User: Which surface does this 63-residue minibinder cover on its target, an HTH arsR-type domain-containing protein from Methylobacteriaceae?

Target sequence: MGPGTDEANAARIADLLKVAANPNRLRILYLLAEGECAVSEVEQRLGIRQPTLSQQLGELRNAEVVATRREHKVVFYSLSDPRMRALLEALDDILIAERPRRAPSRSPEARVRALGQAAQFAKVGDEP

Starting binder: PATAEERAEQRAYLRKLQRKYREVKKRAEETGSEKDAEDLDWLKGIMAYQYAYLKAMEEEAAQ

The predicted pose of the binder on its target:
Amino acid sequence: MGPGTDEANAARIADLLKVAANPNRLRILYLLAEGECAVSEVEQRLGIRQPTLSQQLGELRNAEVVATRREHKVVFYSLSDPRMRALLEALDDILIAERPRRAPSRSPEARVRALGQAAQFAKVGDEP
Amino acid sequence: PATAEERAEQRAYLRKLQRKYREVKKRAEETGSEKDAEDLDWLKGIMAYQYAYLKAMEEEAAQ
């Protein structure tokens, strides 16, 4: 019997999906999959204003899918749940296949973008 | 700059965090829970950030 047909596993999978089933939380999760971020970095890169940003980060922490550490006055968030990381990778594959982008492999800029997509999100946060 | 409504929302959130901090602190003193200690550390950081954010919003509005 496959893992998705088991009642307990289905409940666990559904709980994981519920955590990601919010556009702001999903965007935050994708950013944190690229690396640890301070609250201000997430705001700058994603353009999610306060207090909404910190509320969503708190929900992710309460769901135990992100971890935090404090360095003096700065709180850093990181993706801490390997199941969530795996889910995001699977969803990203689906989203990339469905994106209405033109044949990016034929454009040098698009190829550079694809190679640095994680870093690209970090840079784009300058202007939400 | 932020609207008066956005500043009020920010103040309300900071007050919510302060209430949560007091609740967790009382529980931590009673139980010694490591989870509660981690929550307090996190709350201290977030409250400091939200306070600074609110001050910046208020300074912008006073321009």

Expert: It covers a largely polar patch, from target Val39, Ser40 and Glu43, past Gln50, Pro51 and Ser54, to Gly58, Arg61 and the strand residues Thr68, Arg70, Val75 and Tyr77. The binder's second helix makes most of the contacts, while its first lies over target Pro51. All structures and outcomes here are computed from modelled interfaces, not measured. Each trial is compared with the best design so far, called the reference.

User: What does Glu9Arg + Tyr49Gln + Tyr53Gln do to the starting binder?

Expert: Binder Glu9 rests on target Pro51. Both tyrosines hydrogen-bond to target Glu43 and touch Gln50, with Tyr49 also covering target Val39 and Ser40. The calculation strongly disfavors this trial. Arg9 still meets target Pro51, but the glutamines keep only Val39 and Gln50 as partners. Losing the rings and their hydrogen bonds is a likely cost.

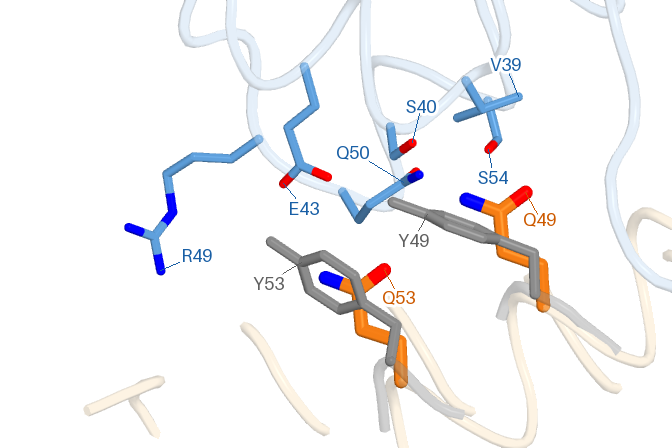
Tyr49Gln + Tyr53Gln, with old side chains gray and new ones orange, near target Val39, Glu43 and Gln50 in blue. Dashes in these pictures mark polar contacts in a single prediction; a bond that most other predictions lack is treated as absent in the text.

User: What about Tyr13Phe + Met57Glu?

Expert: Tyr13, on the binder's first helix, lies against target Pro51, Ser54 and Gln55 and bonds to the Ser54 backbone. Binder Met57 has no consistent partner. The pair is favored and becomes the reference. Phe13 keeps the packing without the hydroxyl, and Glu57 grazes target Arg49. Charge attraction may help, though neither substitution is tested separately.

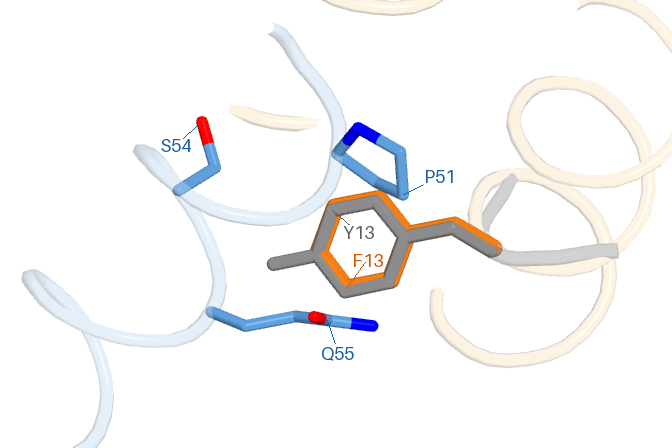
Tyr13Phe beside target Pro51, Ser54 and Gln55.

User: And Lys44Glu?

Expert: Lys44, on the binder's second helix, only brushes target Arg70. The calculation is essentially indifferent, so the reference stays. Glu44 forms a salt bridge with that arginine, and the contacts do not explain why this brings no gain.

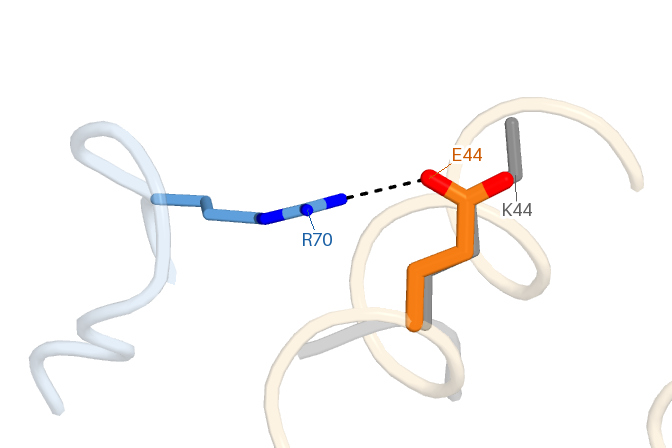
Lys44Glu beside target Arg70.

User: How does Trp42Asp + Tyr53Arg fare?

Expert: Binder Trp42 covers target Gly58, Arg61 and Thr68 and hydrogen-bonds to Tyr77, while binder Tyr53 engages target Glu43 and Gln50. This pair is heavily disfavored. The binder cannot be placed reliably, so its new contacts are unknown. Trading broad rings for charged groups plausibly removes important packing.

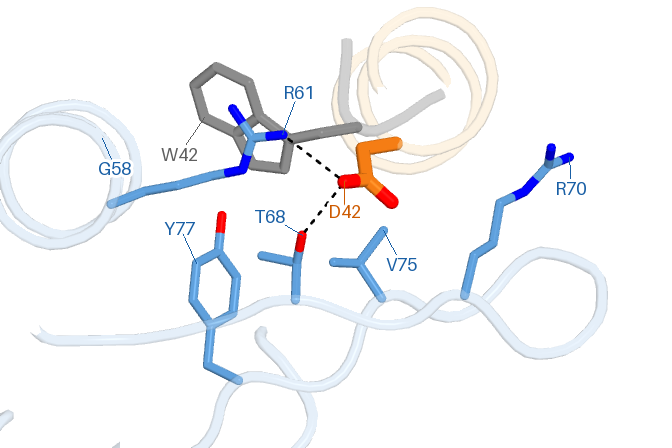
Trp42Asp with target Gly58, Arg61, Thr68 and Tyr77.

User: What happens with Gln10Thr + Trp42Asp + Ile46Tyr?

Expert: Binder Gln10 skims target Gln50 and Pro51, Trp42 sits over target Gly58, and Ile46 leans on target Val75. The calculation disfavors the set by a wide margin, again leaving no dependable pose. Trp42Asp is common to both trials, which makes it a suspect without isolating it.

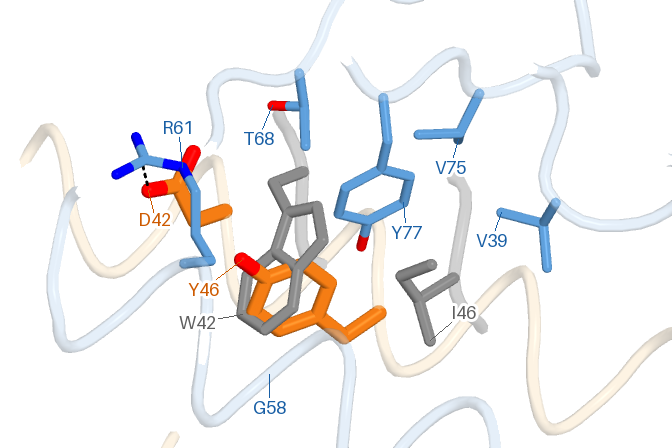
Trp42Asp + Ile46Tyr near target Gly58, Arg61, Val75 and Tyr77.

User: And Glu9Arg + Glu38Tyr + Asp39Thr?

Expert: Binder Glu9 touches target Pro51. Target Arg61 has a faint contact with binder Glu38 and a salt bridge with binder Asp39. The trial is disfavored. Arg9 stays on the proline, Tyr38 and Thr39 both engage the arginine, and Tyr38 hydrogen-bonds to target Thr68. Binder Lys35 also pairs with target Glu64. These additions may not repay removing negative charge beside Arg61.

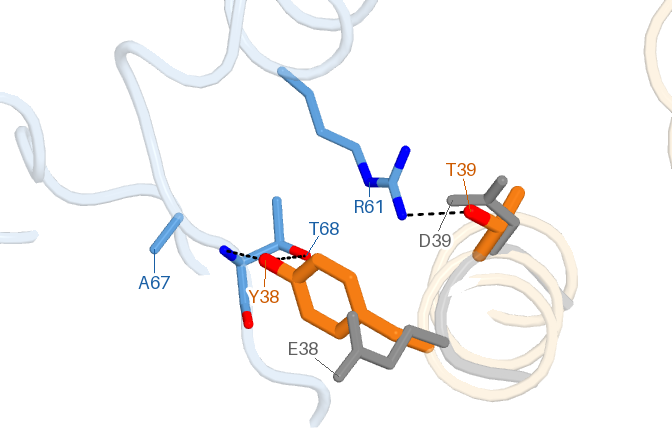
Glu38Tyr + Asp39Thr beside target Arg61, Ala67 and Thr68.

User: What comes of Gln10His + Tyr49Arg?

Expert: Binder Gln10 lightly touches target Gln50 and Pro51, while Tyr49 covers target Val39, Ser40 and Gln50 and bonds to Glu43. The combination is strongly disfavored. His10 packs more closely, but the new arginine leaves the tyrosine's site for the backbone of target Lys73. Binder Asp41, Ile46 and Tyr53 also lose packing, suggesting a disturbance along the second helix.

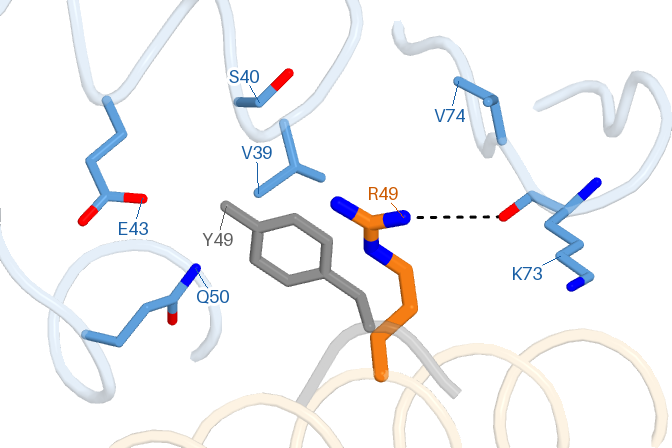
Tyr49Arg with target Val39, Glu43 and Lys73.

User: What about Tyr49Asn alone?

Expert: This replaces the same ring over target Val39, Ser40 and Gln50, and the calculation disfavors it. Asn49 only grazes target Val39 and Lys73 through Val75, although binder Ala48 gains contact with that lysine. Asparagine is probably too short to fill the site and reach target Glu43.

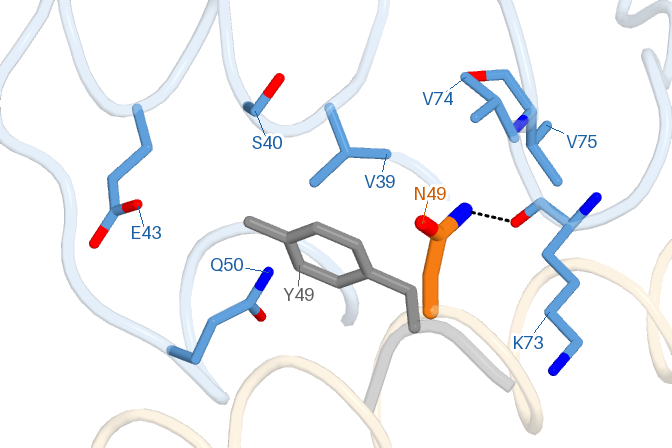
Tyr49Asn near target Val39, Ser40, Glu43 and Val75.

User: How does Ala2Tyr turn out?

Expert: Ala2, in the binder's N-terminal loop, hardly reaches target Arg49. The substitution is favored and carried forward. Tyr2 lies against target Arg49 and Gln50 and bonds to the Gln50 backbone, while binder Pro1 gains a backbone hydrogen bond to that arginine. This added grip seems to outweigh binder Tyr49 losing its packing on target Ser40 and Gln50.

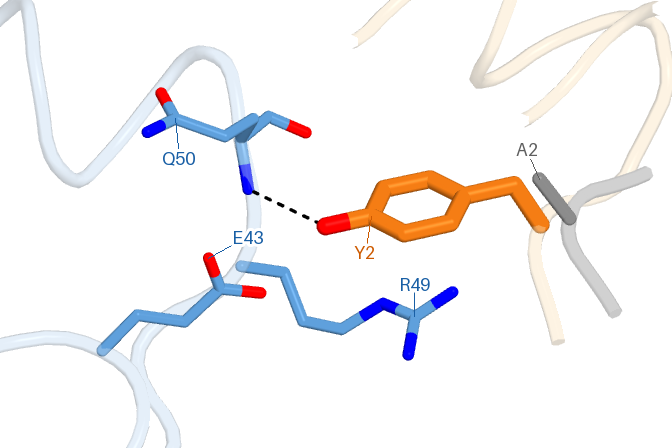
Ala2Tyr beside target Glu43, Arg49 and Gln50.

User: And Tyr2Trp + Gln50Glu?

Expert: Binder Tyr2 holds the target loop as just described, and binder Gln50 hydrogen-bonds to target Ser54 and the target's own Gln50. The calculation sharply disfavors the pair. Trp2 makes only glancing contact, binder Pro1 loses its bond, and Glu50 retains just target Ser54. The looser loop, a new charge in this polar site, or both could be responsible.

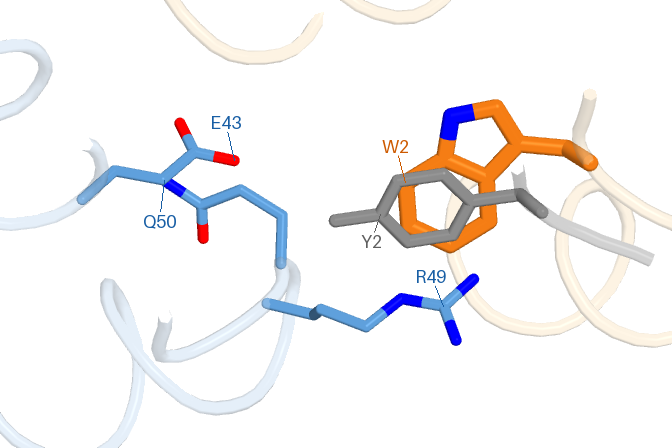
Tyr2Trp beside target Glu43, Arg49 and Gln50.

User: What does Tyr2Ser + Ile46Val + Gln50Asn do?

Expert: Binder Tyr2 and Gln50 start with those same contacts, and Ile46 rests on target Val75 and Tyr77. The set is favored, giving a new reference. Ser2 and Val46 touch the target only lightly and the Pro1 bond goes, but Asn50 packs against target Gln50 and bonds to Ser54. Binder Gln10 now bonds to the target Gln50 backbone, while binder Lys44 and Tyr49 gain packing on target Arg70 and Ser40, respectively. Smaller side chains may let the helices settle differently, though no single substitution can be credited.

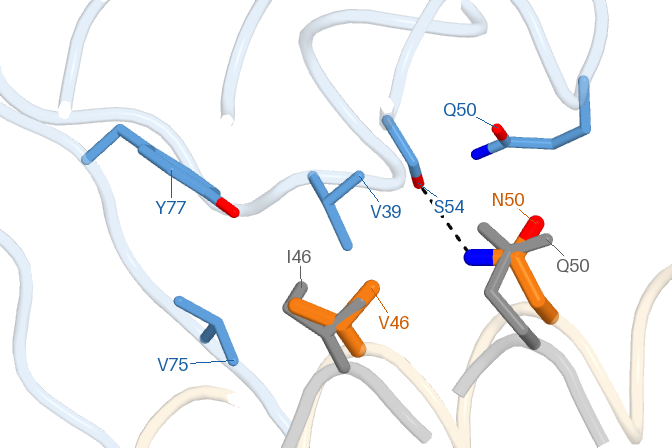
Gln50Asn + Ile46Val near target Gln50, Ser54, Val75 and Tyr77.

User: What about Glu6Lys + Asp39Leu?

Expert: Binder Glu6 and Asp39 form salt bridges with target Arg49 and Arg61, respectively. This trial is heavily disfavored. Lys6 puts positive charge beside Arg49, and Leu39 scarcely meets Arg61. Binder Tyr53 gains a bond to target Glu43, while Asn50 loses its packing. Lost charge pairing is the likeliest explanation.

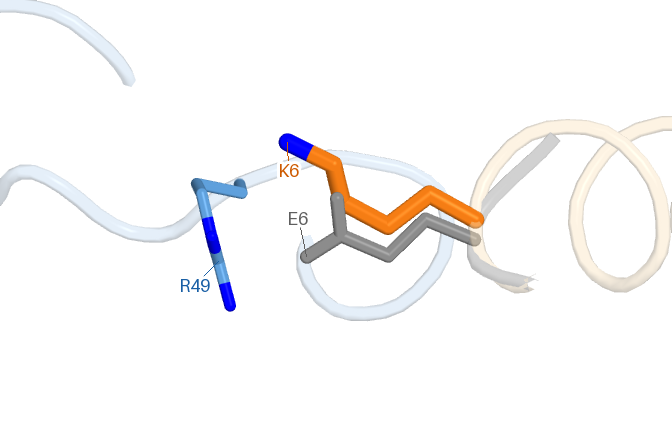
Glu6Lys beside target Arg49, with the old binder laid onto the new pose.

User: And Gln10Asn + Phe13Tyr?

Expert: Binder Gln10 bonds to the target Gln50 backbone, and Phe13 covers target Pro51, Ser54 and Gln55. The calculation disfavors the change. Tyr13 keeps the same packing partners, but the shorter Asn10 loses the hydrogen bond. Reach may matter here, although a cost from the restored hydroxyl cannot be excluded.

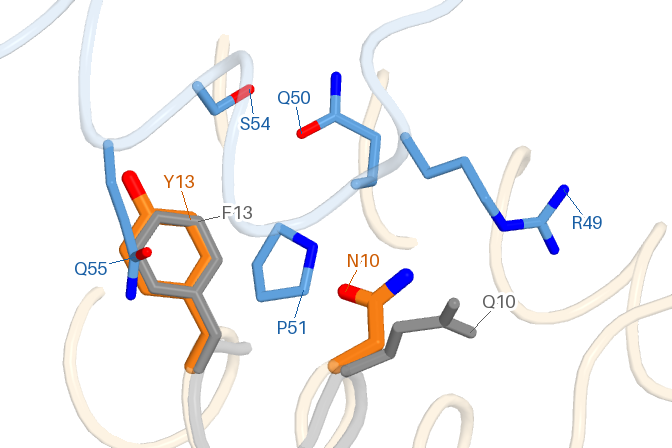
Phe13Tyr + Gln10Asn near target Gln50, Pro51, Ser54 and Gln55.

User: How does Glu6Asp + Tyr53Gln fare?

Expert: Binder Glu6 pairs with target Arg49, while Tyr53 lies on target Glu43 and Gln50 and bonds to the latter's backbone. The pair is disfavored. Asp6 keeps the charge but loses the salt bridge, and Gln53 bonds to target Glu43 without the ring's packing. Binder Gln10 also trades its hydrogen bond for simple contact. Shorter reach and reduced coverage could both contribute.

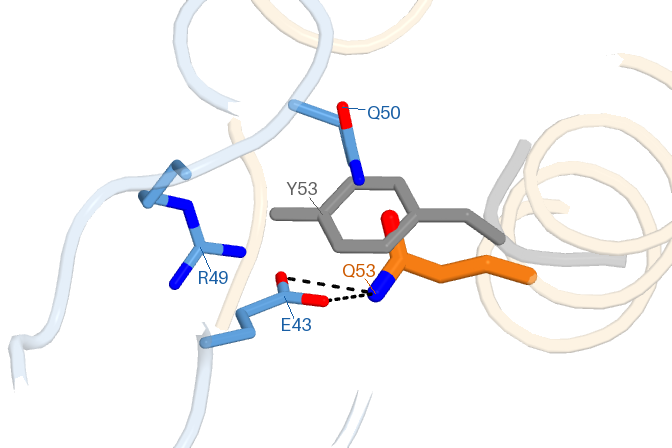
Tyr53Gln beside target Glu43, Arg49 and Gln50.

User: What happens with Asp41Gln + Tyr49His?

Expert: Binder Asp41 holds target Arg70 through packing, a backbone hydrogen bond and a salt bridge. Tyr49 covers target Val39, Ser40 and Gln50 and bonds to Glu43. The result is about level, and the reference is kept. Gln41 hydrogen-bonds to target Arg70, though binder Lys44 loses its packing there. His49 retains target Val39, Ser40 and the Glu43 bond, suggesting that another polar ring can do much of tyrosine's job.

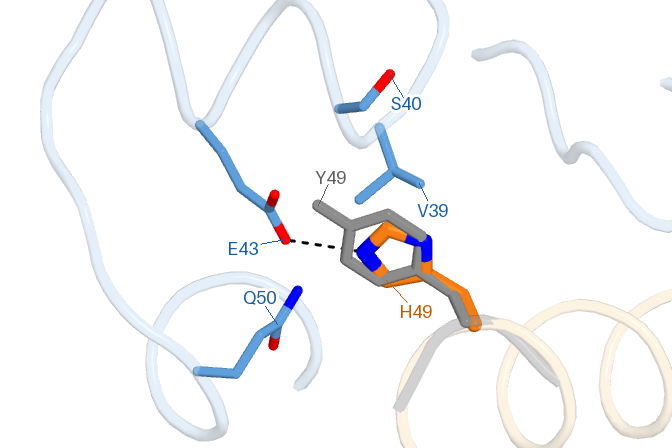
Tyr49His with target Val39, Ser40, Glu43 and Gln50.

User: And Trp42Tyr?

Expert: Binder Trp42 spans target Gly58, Arg61 and Thr68 and bonds to Tyr77. The calculation has no clear preference, so tryptophan stays. Tyr42 packs against target Arg61, Thr68, Val75 and Tyr77 and preserves the hydrogen bond. Either aromatic side chain appears able to serve here.

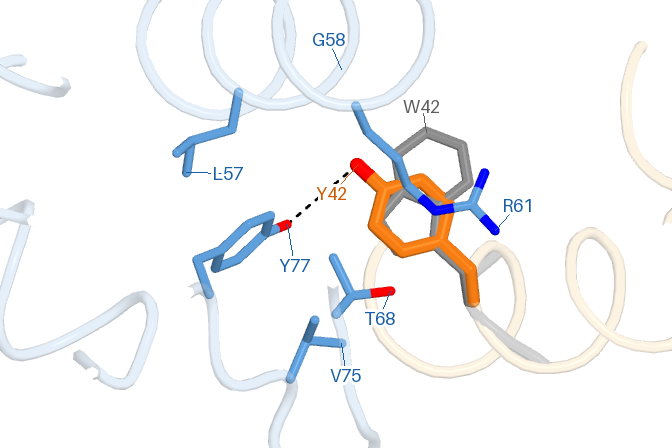
Trp42Tyr among target Gly58, Arg61, Thr68, Val75 and Tyr77.

User: Which design is best overall, and what does this target want from a binder?

Expert: The best carries Ala2Ser + Tyr13Phe + Ile46Val + Gln50Asn + Met57Glu. The calculation favors it greatly over the start, and its interface is predicted with confidence.

Final binder: PSTAEERAEQRAFLRKLQRKYREVKKRAEETGSEKDAEDLDWLKGVMAYNYAYLKAEEEEAAQ

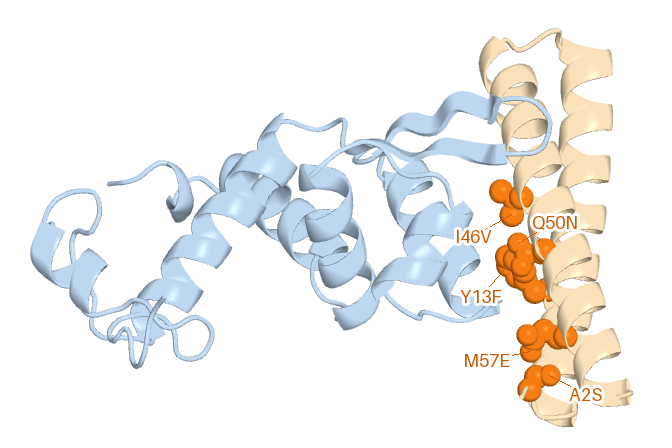
The final complex, with the target pale blue, the binder pale orange and side chains that differ from the start as orange spheres.

The predictions favor aromatic side chains that can hydrogen-bond along the binder's second helix: tryptophan or tyrosine at 42 near target Arg61 and Tyr77, tyrosine or possibly histidine at 49 reaching target Glu43, and probably tyrosine at 53. On the first helix, the favored design has phenylalanine at 13 over target Pro51 and glutamine at 10 reaching the target Gln50 backbone.

Around these, the predictions favor acids facing target arginines, with binder Glu6 and Glu57 pairing with Arg49, and binder Asp39 with Arg61. Charge near target Arg70 seems less decisive. Smaller residues at binder positions 2, 46 and 50 are favored as a set, with a neutral amide at 50 bonding to target Ser54.

The calculation argues against replacing the rings at 42, 49 and 53 with amides or charged side chains, shortening 6 or 10, or removing the acids at 6 and 39. Most of that evidence comes from combined substitutions, with Tyr49Asn the only disfavored one tested alone.